Designing an antibody against a bacterial transposase

Target, a bacterial transposase or one domain of it: MIPVPGGVKVWLATGHTDMRKGFPGLSLMVQETLKRDPMCGHLFVFRGRGGGLIKVIWHDGQGACLFTKKLERGRFIWPSAADGTVVITPGQLGYLLEGIDWRMPQKTWRPTSVG

Starting antibody, numbered sequentially along each chain: VH: EVQLQQSGPELVKPGASVKMSCKASGYTFTDYYMHWVKQKPGQGLEWIGYIHAGYDRIKYNEKFKGKATLTSDKSSSTAYMELSSLTSEDSAVYYCARGDTLDYWGQGTLVTVSA VL: DIVMTQSPATLSVTPGDRVSLSCRASQSINNLLHWYRQKSHESPRLLIKYATTLQSGIPSRFSGSGSGSDFTLSINSVEPEDVGVYYCQNDALGKSTFGSGTKLEIK

Structure prediction before any mutation:
Amino acid sequence: MIPVPGGVKVWLATGHTDMRKGFPGLSLMVQETLKRDPMCGHLFVFRGRGGGLIKVIWHDGQGACLFTKKLERGRFIWPSAADGTVVITPGQLGYLLEGIDWRMPQKTWRPTSVG
Amino acid sequence: EVQLQQSGPELVKPGASVKMSCKASGYTFTDYYMHWVKQKPGQGLEWIGYIHAGYDRIKYNEKFKGKATLTSDKSSSTAYMELSSLTSEDSAVYYCARGDTLDYWGQGTLVTVSA
Amino acid sequence: DIVMTQSPATLSVTPGDRVSLSCRASQSINNLLHWYRQKSHESPRLLIKYATTLQSGIPSRFSGSGSGSDFTLSINSVEPEDVGVYYCQNDALGKSTFGSGTKLEIK
Repeated sequence: MIPVPGGVKVWLATGHTDMRKGFPGLSLMVQETLKRDPMCGHLFVFRGRGGGLIKVIWHDGQGACLFTKKLERGRFIWPSAADGTVVITPGQLGYLLEGIDWRMPQKTWRPTSVG
Repeated sequence: EVQLQQSGPELVKPGASVKMSCKASGYTFTDYYMHWVKQKPGQGLEWIGYIHAGYDRIKYNEKFKGKATLTSDKSSSTAYMELSSLTSEDSAVYYCARGDTLDYWGQGTLVTVSA
Repeated sequence: DIVMTQSPATLSVTPGDRVSLSCRASQSINNLLHWYRQKSHESPRLLIKYATTLQSGIPSRFSGSGSGSDFTLSINSVEPEDVGVYYCQNDALGKSTFGSGTKLEIK
């Protein structure tokens, strides 16, 4: 469970990312690709080529944070936005991390692994 | 309703310092960036920096490092900017504005530096 | 540093005209571009955020387009209340940079 403060936005990179990157490499991607300040306190979410691995980076005012989750089976449901990023709510991030369709939070949906 | 109330105009001598305030109301102060913007008479807008009271994050335009100091007081929902070593080039209107996008602006604080 | 170039510097129009204001970034800023209008003796007002998204409360005659380094603010049918200076703002990398502005006047 990622602690998400109030007012925090979640920036989701819509493409695939080399998951060998740690915080420094992902921080560079935030700057170079997303054109955002990685130290701004918002969350930045990246997905690997296989779709079953994500990394989330943020700075919490005291330090750099990295969260990684790898599914045993299936893939995270991910947007295909043309702009290369999507801003989502912390609630939508919660659904995403649980494998739920985060784009439709009002529906009772039981995730089925795909992939 | 969101409001940003800035302190009144200042007439100051060269070499002095001035500290101005921006009191926020109508939203959770610690959830948003507060930006500061300079506008010389008859000229455009120049970004000074921002402060985020919730994350204790401050960023300056390089041109204003050493000139401007940004602080905030969470208990009074007030952001502050201090300008030091004033010269005639510092004569301007100074705005505070709420980020991420600058969707609400204060009324501006006029600073006049006069020999 | 990212330089924001606005053109034209001044645009004189008749009410009802369709107008387009240009803003160019010296390097790609994705969609991190916002538009403001400043009326005389007033604070700037946000019109368009993230290049294309109309701010709540702004008339639908305003629209934004572009991505990367070339951006356009369009006004389908100019009204007298639209007089003012229009600024674009780069928001990339947590460093804000404004263009020099386009002054919109009514003939």

All structures and binding effects here are computed estimates, untested by experiment.

Step 1. Heavy p.Asp100Asn: good idea or bad idea for binding?

Prediction: Bad idea; binding drops. In CDR-H3, the aspartate forms a salt bridge with target Lys9 and a hydrogen bond with target His42. Asparagine keeps the shape without the charge, and no reliable pose emerges, suggesting that the charge matters.

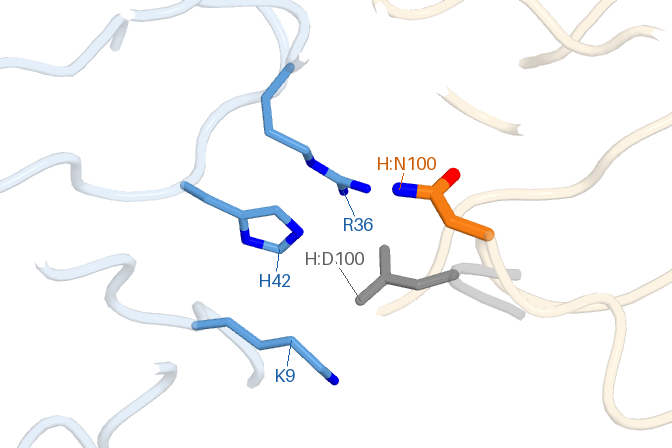
Heavy p.Asp100Asn overlaid on the earlier pose near target Lys9, Arg36 and His42, with the old side chain gray, the new orange and the target blue. Only one of the repeated predictions is pictured each time, with dashes for its possible hydrogen bonds; some don't hold up in repeat predictions, and the text doesn't count them.

Step 2. If the binder carried heavy p.Tyr50His, would it bind more strongly?

Prediction: Yes, it would. This CDR-H2 tyrosine hydrogen-bonds to target Asp37, whereas histidine makes no lasting contact. Heavy Asp100 now rests against target His42, so the smaller ring may help indirectly. This becomes the current lead.

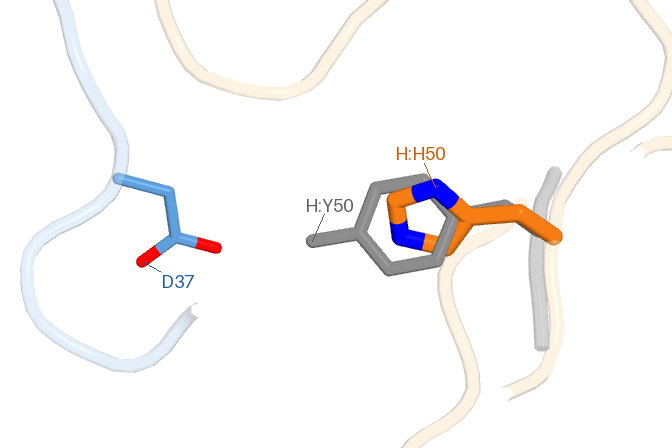
Heavy p.Tyr50His beside target Asp37.

Step 3. Could you please say whether heavy p.His52Tyr is favourable for binding?

Prediction: No, strongly unfavourable. The CDR-H2 histidine has no steady target partner, yet tyrosine leaves the docking uncertain. Lost contacts cannot explain this; perhaps the hydroxyl fits poorly in these surroundings.

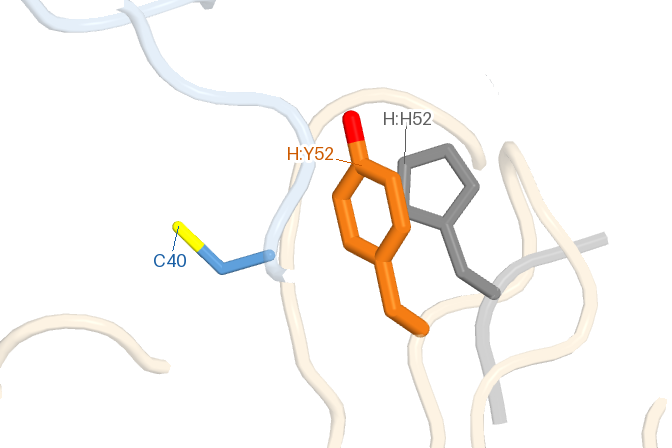
Heavy p.His52Tyr near target Cys40.

Step 4. Heavy p.Arg57Ile: good idea or bad?

Prediction: Neither, really. Binding holds steady. The CDR-H2 arginine packs and hydrogen-bonds with target Met39 and His59; isoleucine instead touches target Gly61. Heavy Asp31, His52 and Tyr55 gain packing on target Pro5, possibly offsetting the losses here and nearby. The current lead stays.

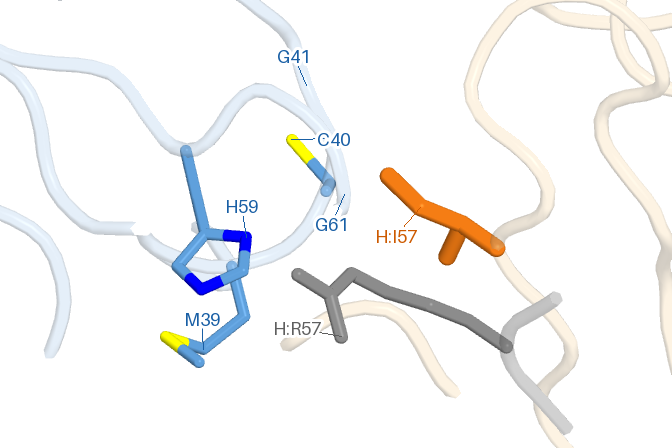
Heavy p.Arg57Ile near target Met39, His59 and Gly61.

Step 5. With heavy p.Lys59Arg, heavy p.Asp100Tyr and light p.Ile29Asn, would binding strengthen?

Prediction: No, it would weaken sharply. In the current lead, heavy Lys59 pairs with target Asp37, heavy Asp100 engages target Arg36 and His42, and light Ile29 grazes target Lys35. The variant has no dependable pose. Losing the acid is a plausible cause, but the edits cannot be separated.

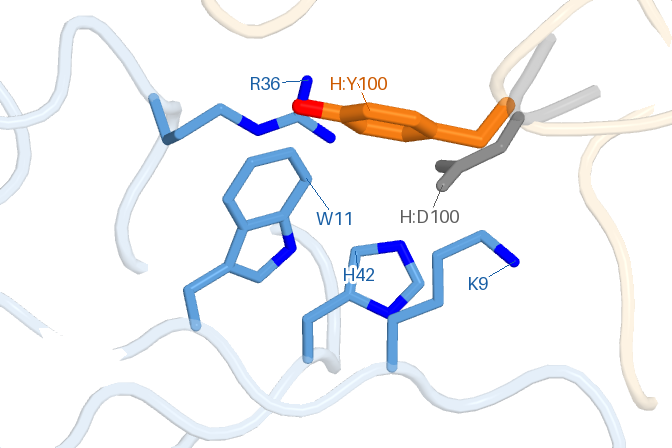
Heavy p.Asp100Tyr overlaid on the earlier pose near target Lys9, Arg36 and His42.

Step 6. May I ask whether heavy p.Tyr33Glu, light p.Ala92Val and light p.Leu93Gly together favour binding?

Prediction: They are neutral. Heavy 33, in CDR-H1, loses its hydrogen bond and packing with target Cys40, which heavy Arg57 takes over. In CDR-L3, glycine gives up leucine's packing on target Gln31, Lys35 and Arg36 but keeps the backbone hydrogen bond to Lys35, while valine presses closer to that lysine. These trades may cancel, and none is kept.

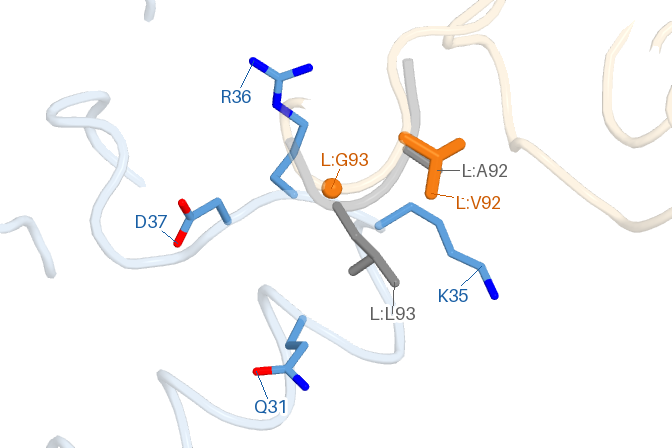
Light p.Leu93Gly and p.Ala92Val near target Gln31, Lys35 and Arg36.

Step 7. How about heavy p.Asp100Gln: good idea or bad?

Prediction: Bad idea; binding drops steeply. Glutamine is longer and neutral, so it cannot reproduce the salt bridge to target Arg36, and the complex is no longer modelled with confidence. As with asparagine, polarity alone seems insufficient.

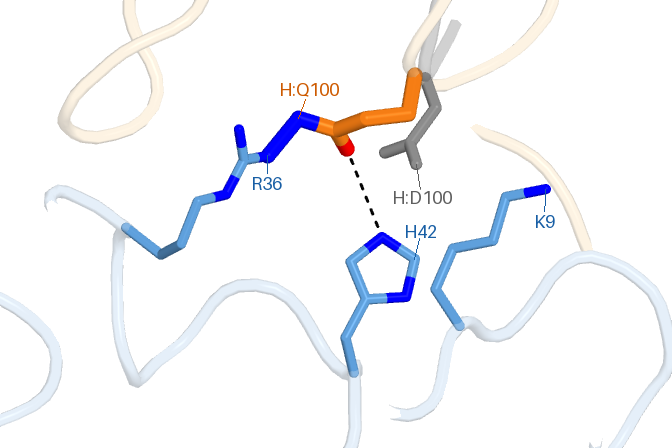
Heavy p.Asp100Gln near target Lys9, Arg36 and His42.

Step 8. If the binder carried light p.Leu32Glu, would it hold the target more tightly?

Prediction: No, far more weakly. This CDR-L1 leucine lies against target Trp11, Lys35 and Arg36; with glutamate, no clear binding position emerges. Despite the positive neighbours, the site probably needs a nonpolar group against the tryptophan ring and the basic residues' carbon stems.

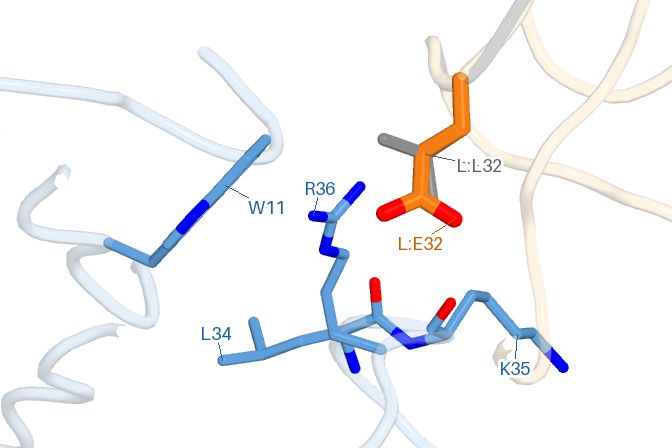
Light p.Leu32Glu overlaid on the earlier pose near target Trp11, Lys35 and Arg36.

Step 9. Would you mind saying whether heavy p.Tyr33Glu, heavy p.His52Phe and light p.Leu32Val are jointly favourable?

Prediction: Yes, favourable. Glutamate trades target Cys40 for a hydrogen bond to target His42, which heavy Asp100 relinquishes. Phenylalanine, lacking tyrosine's hydroxyl, packs against the nonpolar target Pro5 and Val8, joined by heavy Tyr55. Valine retains only the target Arg36 contact, and heavy Asp31 gains a backbone hydrogen bond to target Gly7. Better coverage of this target loop may explain the gain, though no edit earns sole credit. All three enter the current lead.

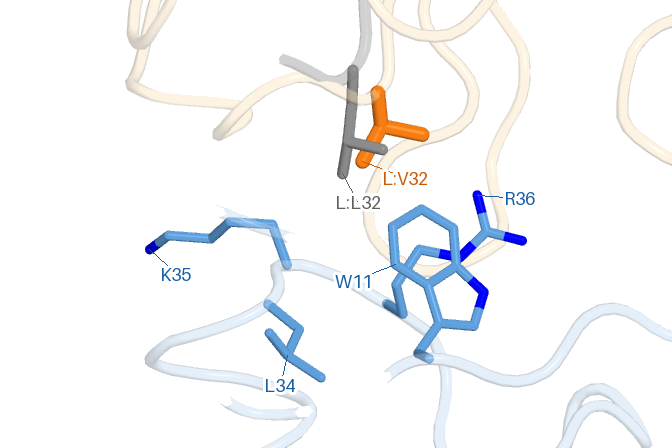
Light p.Leu32Val near target Trp11, Lys35 and Arg36.

Step 10. Light p.Gly94Ala: good or bad for binding?

Prediction: Neither; binding barely moves. The CDR-L3 glycine only brushes target Asp37. Alanine packs against it, but a methyl group presumably offers an acid little. Glycine stays.

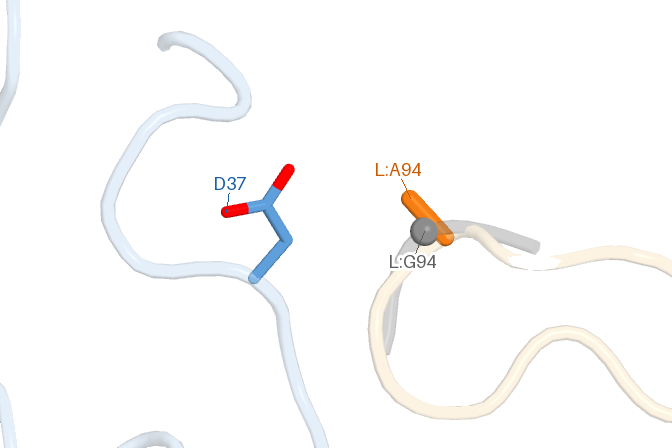
Light p.Gly94Ala beside target Asp37.

Step 11. If the current lead now carried heavy p.Arg57Ile, would binding strengthen?

Prediction: Yes, it would. Isoleucine again settles against target Gly61. This time arginine engages only target Met39, without the His59 contacts of step 4, so replacing it may cost less. An edit's value can depend on its neighbours, and this one is carried forward.

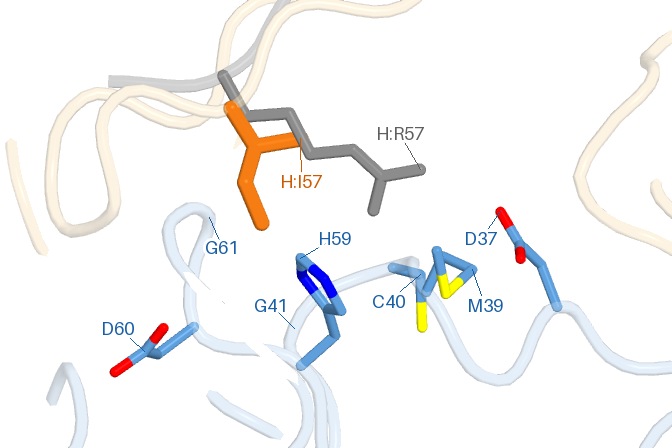
Heavy p.Arg57Ile near target Met39, His59 and Gly61.

Step 12. Could you tell me whether heavy p.Phe52Val, heavy p.Tyr55Arg and light p.Gly94Ser together help binding?

Prediction: No, they are very unfavourable. Heavy 52 and 55 both lose target Pro5 and Val8. Arginine keeps the hydrogen bond to the target Gly41 backbone, but not tyrosine's packing there or on target Asp60. Serine touches target Asp37, while heavy Asp31 and Tyr32 lose bonds and packing at target Gly6 and Gly7. Removing both rings probably loosens the whole loop, though individual blame is uncertain.

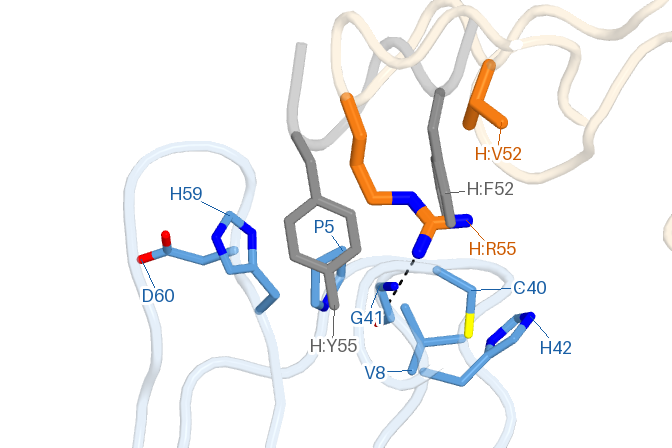
Heavy p.Tyr55Arg and p.Phe52Val near target Pro5, Val8, Gly41 and Asp60.

Step 13. Heavy p.Glu33Lys: good idea or bad?

Prediction: Bad idea; binding falls sharply. Lysine abandons the hydrogen bond to target His42 and lies against target Cys40. Heavy Asp100 picks up His42 but loses packing on target Lys9, and heavy Tyr32 leaves target Gly7. Since tyrosine and glutamate are both tolerated, positive charge is a likely culprit.

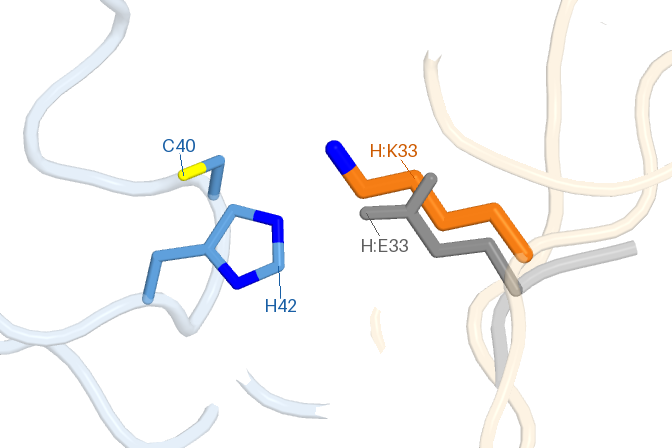
Heavy p.Glu33Lys near target Cys40 and His42.

Step 14. With light p.Ala92Phe, would binding get stronger?

Prediction: No, it would stay about the same. Phenylalanine packs on target Lys35, which alanine hardly reaches. The light chain also gains contacts with target Trp11, Arg36 and Val87, but light Asn31 loses its hydrogen bond to Arg36. The exchange appears even, and alanine stays.

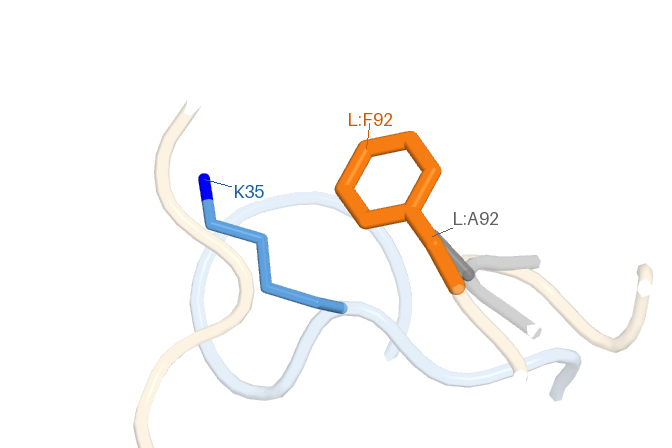
Light p.Ala92Phe beside target Lys35.

Step 15. Might I ask whether light p.Thr52Ser is favourable?

Prediction: Neutral. Neither residue at this CDR-L2 position contacts the target consistently, so removing a methyl group probably changes little. Threonine stays.

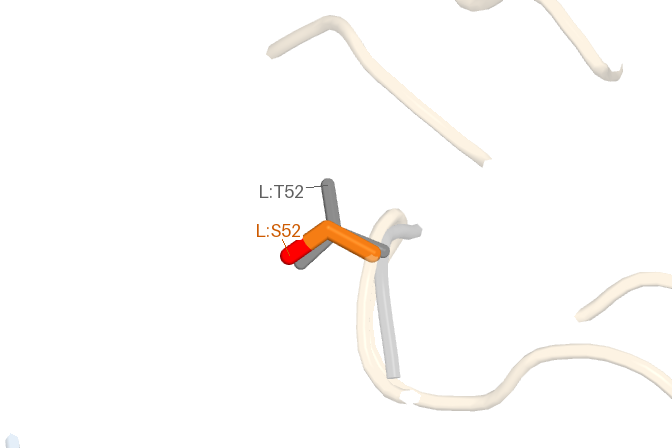
Light p.Thr52Ser, with no target residue close enough to draw.

The best design comes from step 11 and carries heavy p.Tyr33Glu, p.Tyr50His, p.His52Phe and p.Arg57Ile, plus light p.Leu32Val. It is predicted to bind far better than the start, with a confidently modelled interface.

Final sequence: VH: EVQLQQSGPELVKPGASVKMSCKASGYTFTDYEMHWVKQKPGQGLEWIGHIFAGYDIIKYNEKFKGKATLTSDKSSSTAYMELSSLTSEDSAVYYCARGDTLDYWGQGTLVTVSA VL: DIVMTQSPATLSVTPGDRVSLSCRASQSINNVLHWYRQKSHESPRLLIKYATTLQSGIPSRFSGSGSGSDFTLSINSVEPEDVGVYYCQNDALGKSTFGSGTKLEIK

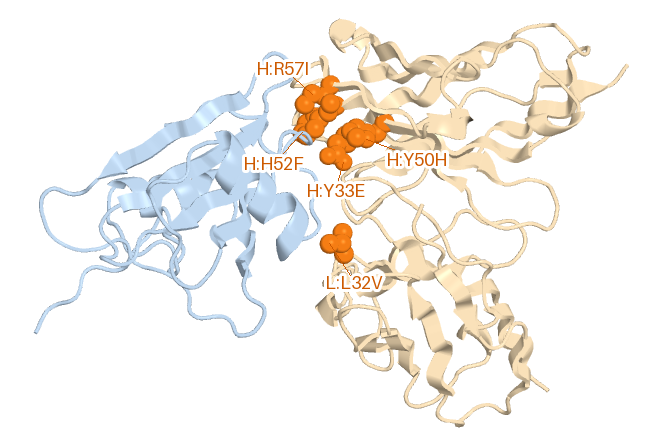
The final complex, with the target pale blue, the binder pale orange and the changed side chains as orange spheres.

The predictions favour aspartate at heavy 100, facing target Lys9 or Arg36, and glutamate at heavy 33, facing target His42. They favour phenylalanine at heavy 52 and tyrosine at heavy 55 over target Pro5 and Val8, with heavy Asp31 and Tyr32 holding the adjacent glycines. Histidine suits heavy 50, and isoleucine suits heavy 57 once its neighbours have changed. Light 32 calls for a nonpolar side chain against target Arg36.

The final model also retains heavy Lys59 paired with target Asp37, light Tyr50 against target Trp11, and light Asn30 and Leu93 around target Lys35, though none is tested alone. Extra bulk at light 92 or 94 brings no predicted gain. The predictions argue against neutralising heavy 100, placing lysine at heavy 33, tyrosine at heavy 52 or glutamate at light 32, and removing both rings at heavy 52 and 55.